# Reading side-chain replacements in a minibinder against a radical SAM protein

The target is a bacterial radical SAM protein, possibly a single domain of it.

Target sequence: MCDLSLKIIDKLNTNNIRCTVLTKGVFPSELGNRNGCSNKNEYGITLVSLNEKFREEFEPNSAKFKDRINSLKYLHKKGFKTWVSMEPYPTPNLIKQDLIEILESVSFVDKIVFGKLNYNIKSSEFKYNKEFYNSLTLTVIKFCKKNGIDCHIKQGTQNQ

Starting binder: GKKNRQLVIRLTSKDADDDDDDVVNEVDIYVDTDDQAEKVLKMVLDLPEEHDGDDGKLEMTLEVDGKVVKSKTKKVKEDDDN

Modelled complex:
Amino acid sequence: MCDLSLKIIDKLNTNNIRCTVLTKGVFPSELGNRNGCSNKNEYGITLVSLNEKFREEFEPNSAKFKDRINSLKYLHKKGFKTWVSMEPYPTPNLIKQDLIEILESVSFVDKIVFGKLNYNIKSSEFKYNKEFYNSLTLTVIKFCKKNGIDCHIKQGTQNQ
Amino acid sequence: GKKNRQLVIRLTSKDADDDDDDVVNEVDIYVDTDDQAEKVLKMVLDLPEEHDGDDGKLEMTLEVDGKVVKSKTKKVKEDDDN
């Protein structure tokens, strides 16, 4: 996580403003030190895959997926509310992967946001796009209910 | 009624292939009044004009009840580490 983002968080917290944070980087362990308003911060990672070749192609300036998860788990152990953004979730013509495996890697979090990939030519060309995301949406809802995770499905992900 | 005022602060890397898809960091805050929203906007926009790191874009949006009502963008100049 870059220094500018950390300065923004610190400036907000020193002014008694709590924040919800999302990163494609790693959280430095110093965020685990609970001081006043920072105790109410919520921390999340973007996680749409566990495949590092996908990350290198589509998220070249991001931290490795395992490192994101580990830094989030540390903050969870320190008592912070944690969350995951699973958006934009890629279609199978971009990558074939098991959503359950991804969900299990972050079953410790308090909230999951799930959303489809929009505005991508290859994603739009996937013939079974509607059925794919409808099926995945049900999977996410079921997993979250089973594990006591708050679930938010982004508008437009599920169709009819 | 009570309005839901959400400030979204996004840091986007200039090295990204697509601007909207390469938000590296996002900070979300909720405020109770328009005056609080303006104070936060000023506080963040006055933060580091000369700062280390990669060149990028700082985007701030104010959403009221889910609708964007204000947007500000600032180029942030950061030193390369390489």

Every structure and outcome here comes from prediction, with no binding measured in the laboratory.

## 1. N25H+V44I

Problem: The reference, meaning the best design so far, is initially the starting binder. Its N25, on strand 2, touches target M1 and hydrogen-bonds to target S5 and T23, while its helix residue V44 meets target I8. How does N25H+V44I compare?

Solution: The candidate ranks about level, so the reference stays. H25 loses the hydrogen bonds and only grazes target M1, while I44 reaches target L12 as well as I8. A loss and a gain may cancel.

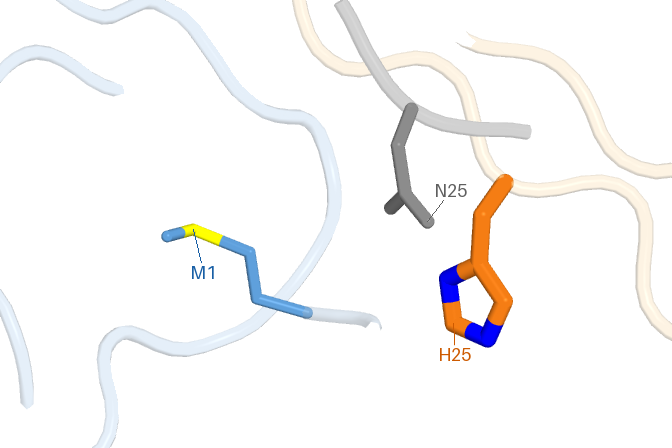
N25H near target M1, with the old binder laid onto the new pose, the old side chain gray, the new one orange and target residues blue. Each close-up shows one of several predicted models, with close polar atoms joined by dashes; the description keeps to bonds found in a majority of the models.

## 2. D17A+I29Q

Problem: Binder D17 lies in a loop without lasting target contact, and I29, on strand 2, rests against target L12, I17 and C19. What does D17A+I29Q do?

Solution: It ranks worse and is dropped. The pose shifts, A17 makes no stable contact, and Q29 keeps only target I17. A polar amide probably suits this hydrophobic patch poorly, though neither replacement is tested alone.

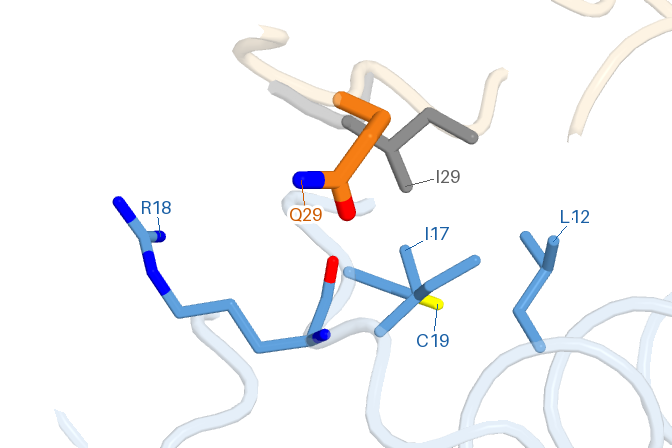
I29Q with target L12, I17, R18 and C19.

## 3. S13L+E26V+V27P

Problem: Binder S13, on strand 1, has no steady partner. On strand 2, E26 hydrogen-bonds backbone to backbone with target L22, and V27 touches target C19. Where does S13L+E26V+V27P land?

Solution: This candidate comes out behind in the prediction and is discarded. The binder shifts and loses the backbone bond to target L22. V26 brushes target C2 and S5, P27 meets target M1, S5, V21 and T23, and L13 finds no partner. Proline lacks a backbone NH and distorts strands, making it a plausible but unproven cause.

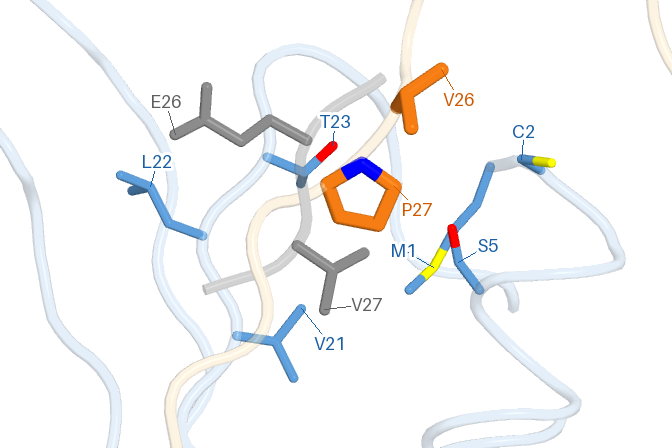
V27P and E26V near target M1, S5, V21, L22 and T23, with the old binder laid onto the new pose.

## 4. D28S

Problem: Binder D28, on strand 2, forms a backbone hydrogen bond with the backbone of target T20. Does D28S matter?

Solution: D28S ranks better and becomes the reference. The backbone bond persists, and contacts appear elsewhere: binder S13 hydrogen-bonds to target N61, binder D22 forms a salt bridge with target K24, and binder V27 reaches target I9. Serine generally suits strands better than aspartate, so it may help the paired strands settle.

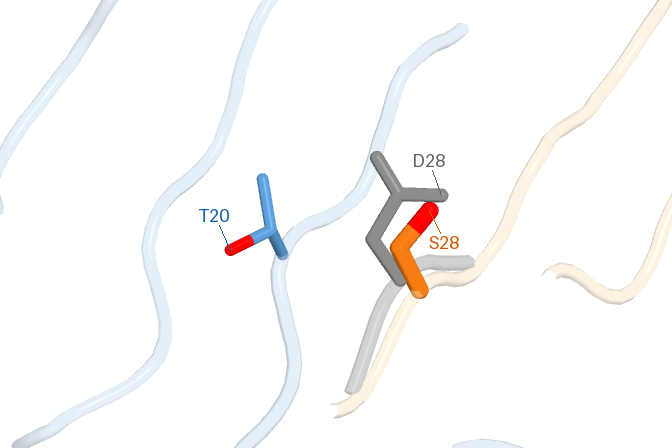
D28S beside target T20.

## 5. E26Q+E78M

Problem: Binder E26 pairs with target L22 through the backbone, while loop residue E78 has no regular target contact. What follows from removing both charges with E26Q+E78M?

Solution: The ranking is essentially unchanged, and so is the reference. Q26 keeps the pairing and M78 stays out of the interface. Position 26 seems to contribute mainly its backbone.

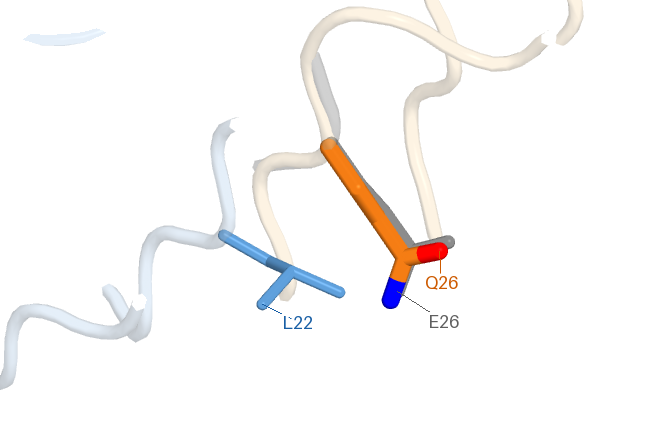
E26Q beside target L22.

## 6. D22E+M43W

Problem: Binder D22, on strand 2, has a salt bridge to target K24, and M43, in the helix, lies against target K11 and N15. How does D22E+M43W fare?

Solution: The pair ranks higher and is carried forward. The longer E22 keeps the salt bridge and hydrogen-bonds to target N61, including its backbone, although it approaches the like-charged target E59. W43 spreads across target K11, L12, N15 and I17, and binder V40 now meets target L12. Either the added polar bonds or the broader hydrophobic cover could explain the gain.

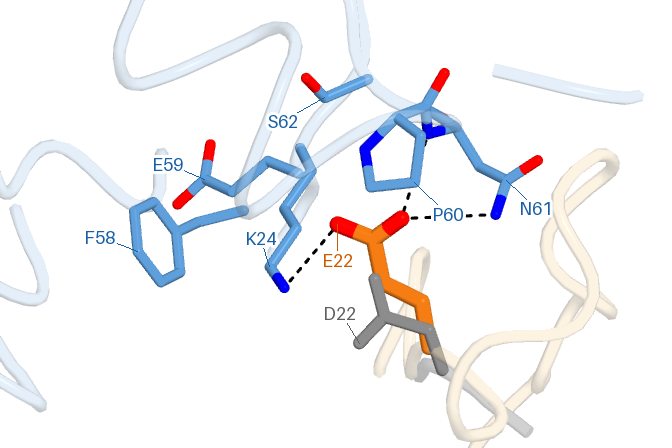
D22E with target K24, E59, N61 and their neighbours.

## 7. L41I

Problem: Binder L41 sits in the helix and makes no sustained target contact. Does L41I change the ranking?

Solution: The two designs rank alike, and the reference stands. I41 also stays off the target. Binder D52 loses contacts with target C2 and D3 at no evident cost, suggesting these are dispensable.

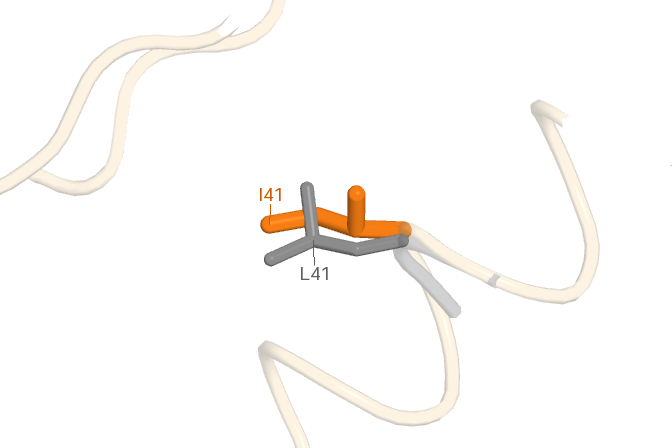
L41I, with no target residue near enough to draw.

## 8. L11I

Problem: Binder L11, on strand 1, lightly touches target C2, L4 and S5. What happens when L11I moves the side chain's branch point?

Solution: The candidate ranks lower and is set aside. I11 meets target I8, while other contacts disappear: binder W43 with target L12, binder L47 with target L4, and binder V24 with target N61. The new shape may disturb nearby packing, but the contacts give no clear explanation.

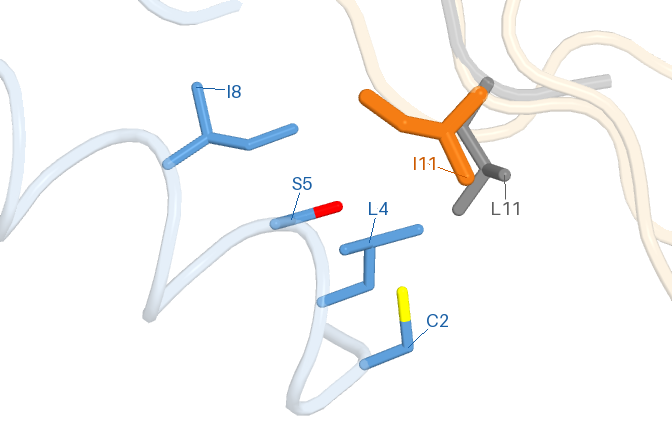
L11I with target C2, L4, S5 and I8.

## 9. N25D

Problem: Binder N25 touches target M1 and hydrogen-bonds to target S5 and T23. How does the similarly shaped but charged replacement N25D compare?

Solution: It ties with the reference and is not kept. D25 preserves those bonds and adds one to the backbone of target C2. Aspartate is a good hydrogen-bond acceptor, but the cost of shielding its charge from water may offset the addition.

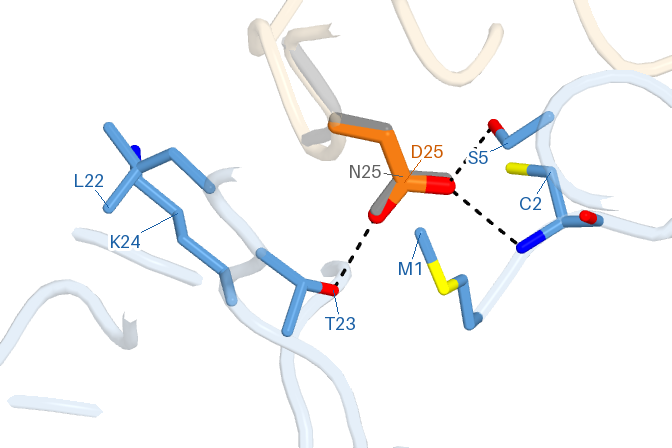
N25D with target M1, C2, S5 and T23.

## 10. E22L

Problem: Binder E22 forms a salt bridge with target K24, hydrogen-bonds to target N61 and lies near target E59. What is the effect of E22L?

Solution: The ranking holds steady, and E22 stays. L22 still touches target K24 and E59, losing the polar bonds but also the repulsion. Those bonds therefore look optional, hinting that W43 matters more in the D22E+M43W pair.

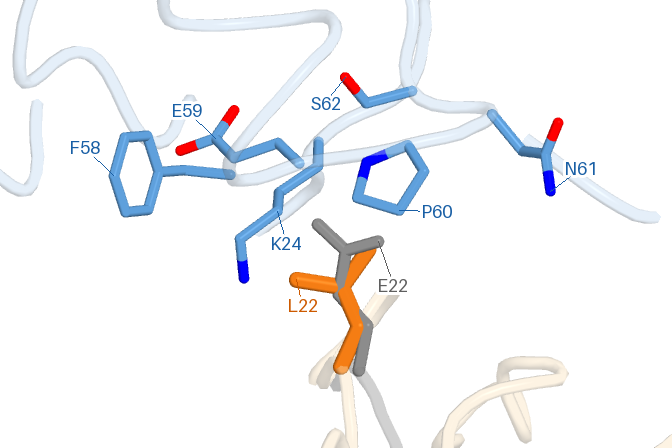
E22L with target K24, E59, N61 and their neighbours.

## 11. V76Q

Problem: Binder V76, on strand 4, contacts target L4. Where does V76Q rank?

Solution: It comes out far behind in the prediction and is rejected. The binder adopts a different pose, and Q76 has no lasting target contact. The small hydrophobic valine probably helps seat target L4, and may also support the binder's own fold, roles that a longer polar side chain would fill poorly.

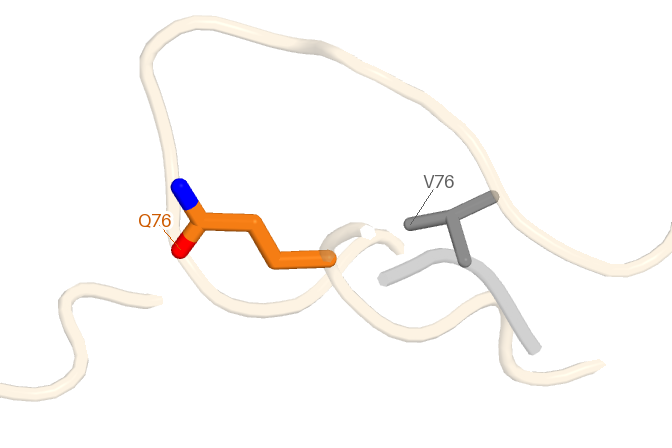
V76Q, with the old binder laid onto the new pose and no target residue near enough to draw.

## 12. W43Y

Problem: Binder W43 covers target K11, L12, N15 and I17. How does another aromatic ring perform in W43Y?

Solution: Tyrosine ranks worse, so tryptophan remains. Y43 touches target K11 and hydrogen-bonds to target N15 but, like the original methionine, misses target L12 and I17. Tryptophan's wider hydrophobic surface appears to be worth more than that hydrogen bond.

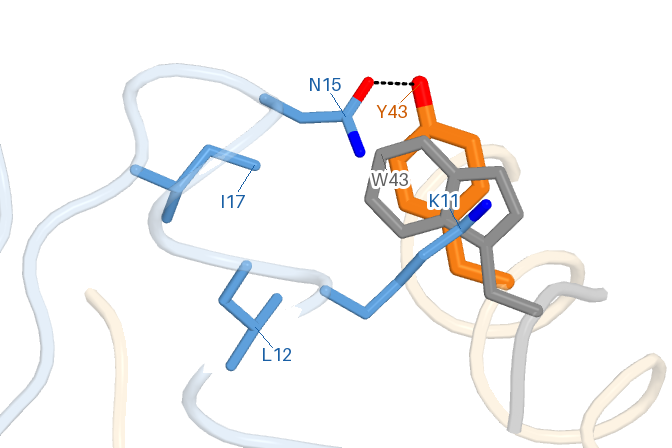
W43Y with target K11, L12, N15 and I17.

## 13. N4I+N25D+P48A

Problem: Binder N4, in a loop, and P48, in the helix, lack steady target contacts, while N25 bonds to target S5 and T23. What does N4I+N25D+P48A give?

Solution: The candidate comes out ahead in the prediction and becomes the reference. D25 again adds a bond to the backbone of target C2, A48 skims target L4, and I4 stays clear. Binder L11 rests more fully on target L4 and S5. Since N25D alone is neutral, the gain probably needs at least one companion replacement. Alanine may regularize the helix, but its effect is not isolated.

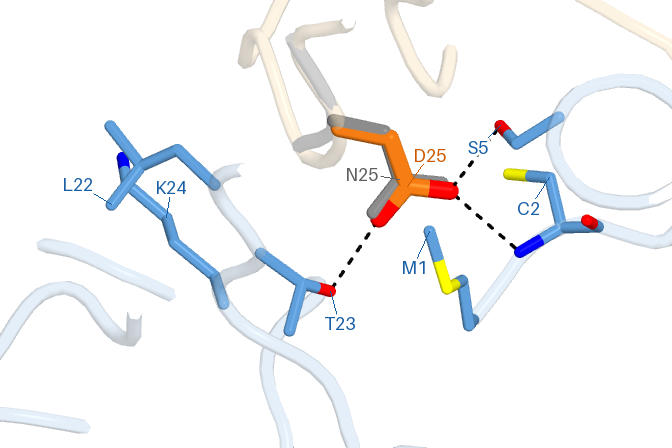
N25D with target M1, C2, S5 and T23.

## 14. V24Q+Q36M

Problem: Binder V24, on strand 2, hydrogen-bonds through its backbone to target T23 and K24 and touches target N61. Binder Q36, in the helix, just reaches target I17. How does V24Q+Q36M compare?

Solution: Neither design leads, so the reference stays. Q24 retains valine's contacts, as expected for bonds made by the backbone. M36 lies more closely against target I17, with no visible benefit.

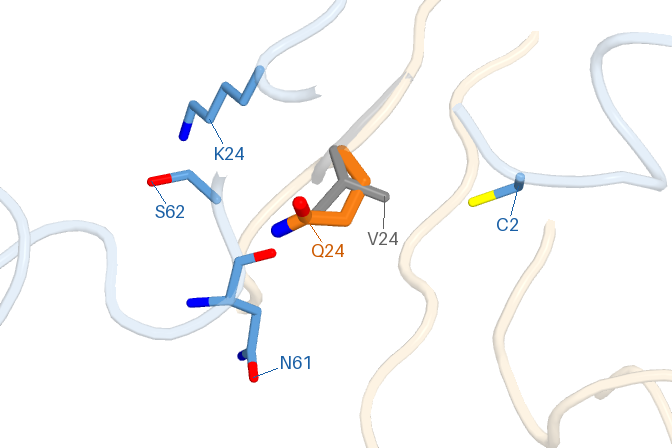
V24Q with target C2, K24, N61 and S62.

## 15. L11I

Problem: Binder L11 now rests against target L4 and S5. What does L11I do in this setting?

Solution: This time it ranks about the same, and leucine is retained. I11 touches target C2, and binder W43 regains a contact with target L12 that the current reference lacks. The earlier penalty seems to depend on the surrounding residues, although isoleucine leads in neither setting.

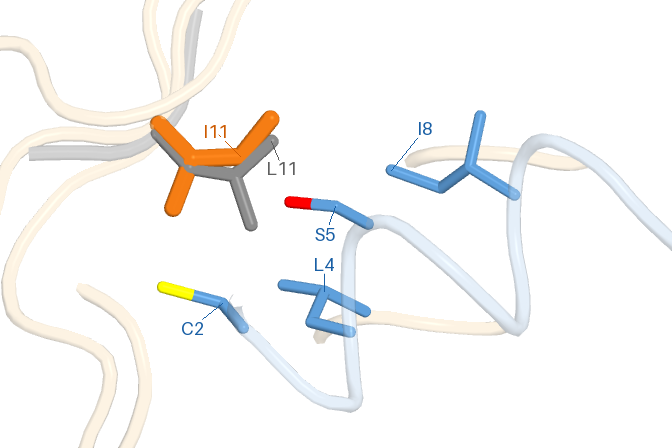
L11I with target C2, L4, S5 and I8.

## 16. D21E+H51E

Problem: Among the binder's loop residues, D21 has no consistent partner, while H51 touches target D3 and L4 and hydrogen-bonds to target K7. What comes of D21E+H51E?

Solution: The result is a draw, and neither replacement is adopted. E21 stays unengaged. E51 keeps contact with target L4 and forms a salt bridge with target K7, but sits close to the negative target D3. Attraction and repulsion may balance.

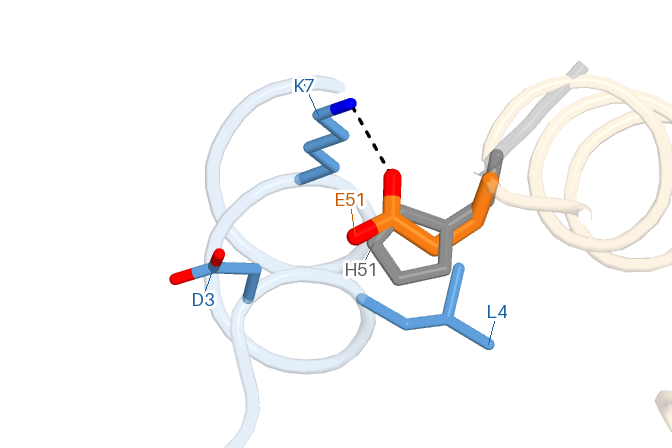
H51E with target D3, L4 and K7.

## 17. L41I

Problem: Binder L41 still has no steady target contact. How does L41I fare in the current reference?

Solution: Again the ranking hardly moves, and leucine stays. I41 makes no lasting contact either, so this position seems to accept both hydrophobic shapes.

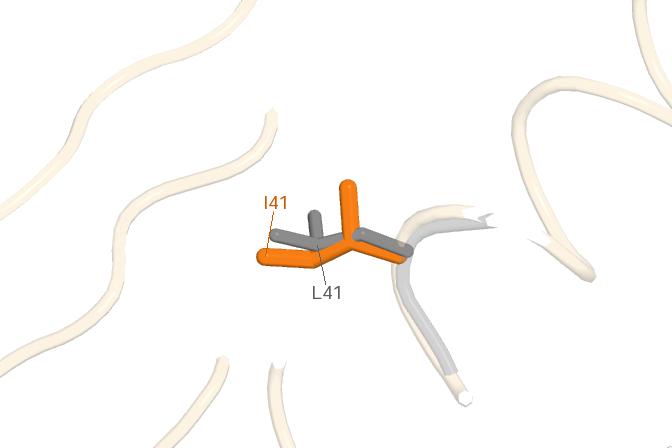
L41I, with no target residue near enough to draw.

## 18. V24Q

Problem: Binder V24 bonds through its backbone to target T23 and K24 and touches target N61. What does V24Q do alone?

Solution: It ranks on a par with the reference and is not adopted. Q24 loses the bond to target T23 but keeps the K24 pairing and the N61 contact, suggesting again that the backbone matters more here than the side chain.

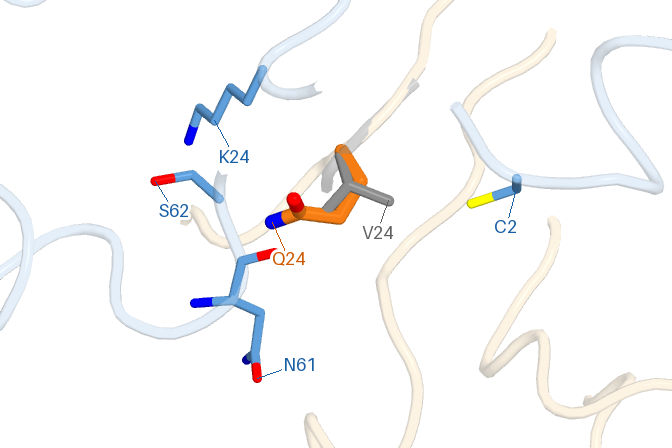
V24Q with target C2, K24, N61 and S62.

## The best design and what the target wants

The best design is candidate 13, which carries N4I+D22E+N25D+D28S+M43W+P48A. It ranks far better than the starting binder, and its interface is predicted with confidence.

Final binder: GKKIRQLVIRLTSKDADDDDDEVVDEVSIYVDTDDQAEKVLKWVLDLAEEHDGDDGKLEMTLEVDGKVVKSKTKKVKEDDDN

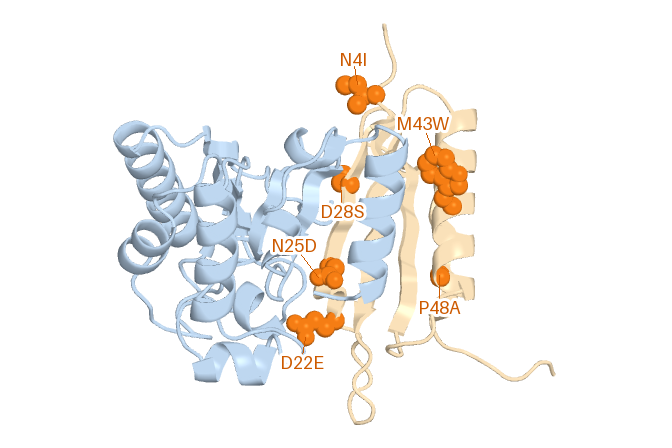
The whole final complex, with the target pale blue, the binder pale orange and side chains that differ from the start as orange spheres.

The predictions favor an intact strand pairing, with the backbones of binder positions 24, 26 and 28 bonded to target K24, L22 and T20. Glutamine is tolerated at 24 and 26, and serine is preferred to aspartate at 28.

They also favor hydrophobic cover along the target's helix and neighbouring residues. In the final model, binder V76 and L11 meet target L4, and binder I9, V44 and L47 meet target I8. Binder V27 and I29 together cover target I9, L12, I17 and C19, while the broad ring of binder W43 spans target K11, N15 and I17.

The polar contacts allow more choice. Binder position 22 accepts glutamate or leucine, 25 accepts asparagine or aspartate, and 51 accepts histidine or glutamate, so an extra hydrogen bond or salt bridge need not improve the ranking.

The clearest replacement to avoid is glutamine at binder position 76, and tyrosine falls short of tryptophan at 43. Glutamine at 29 and proline at 27 also look unfavorable, though each appears only alongside other replacements.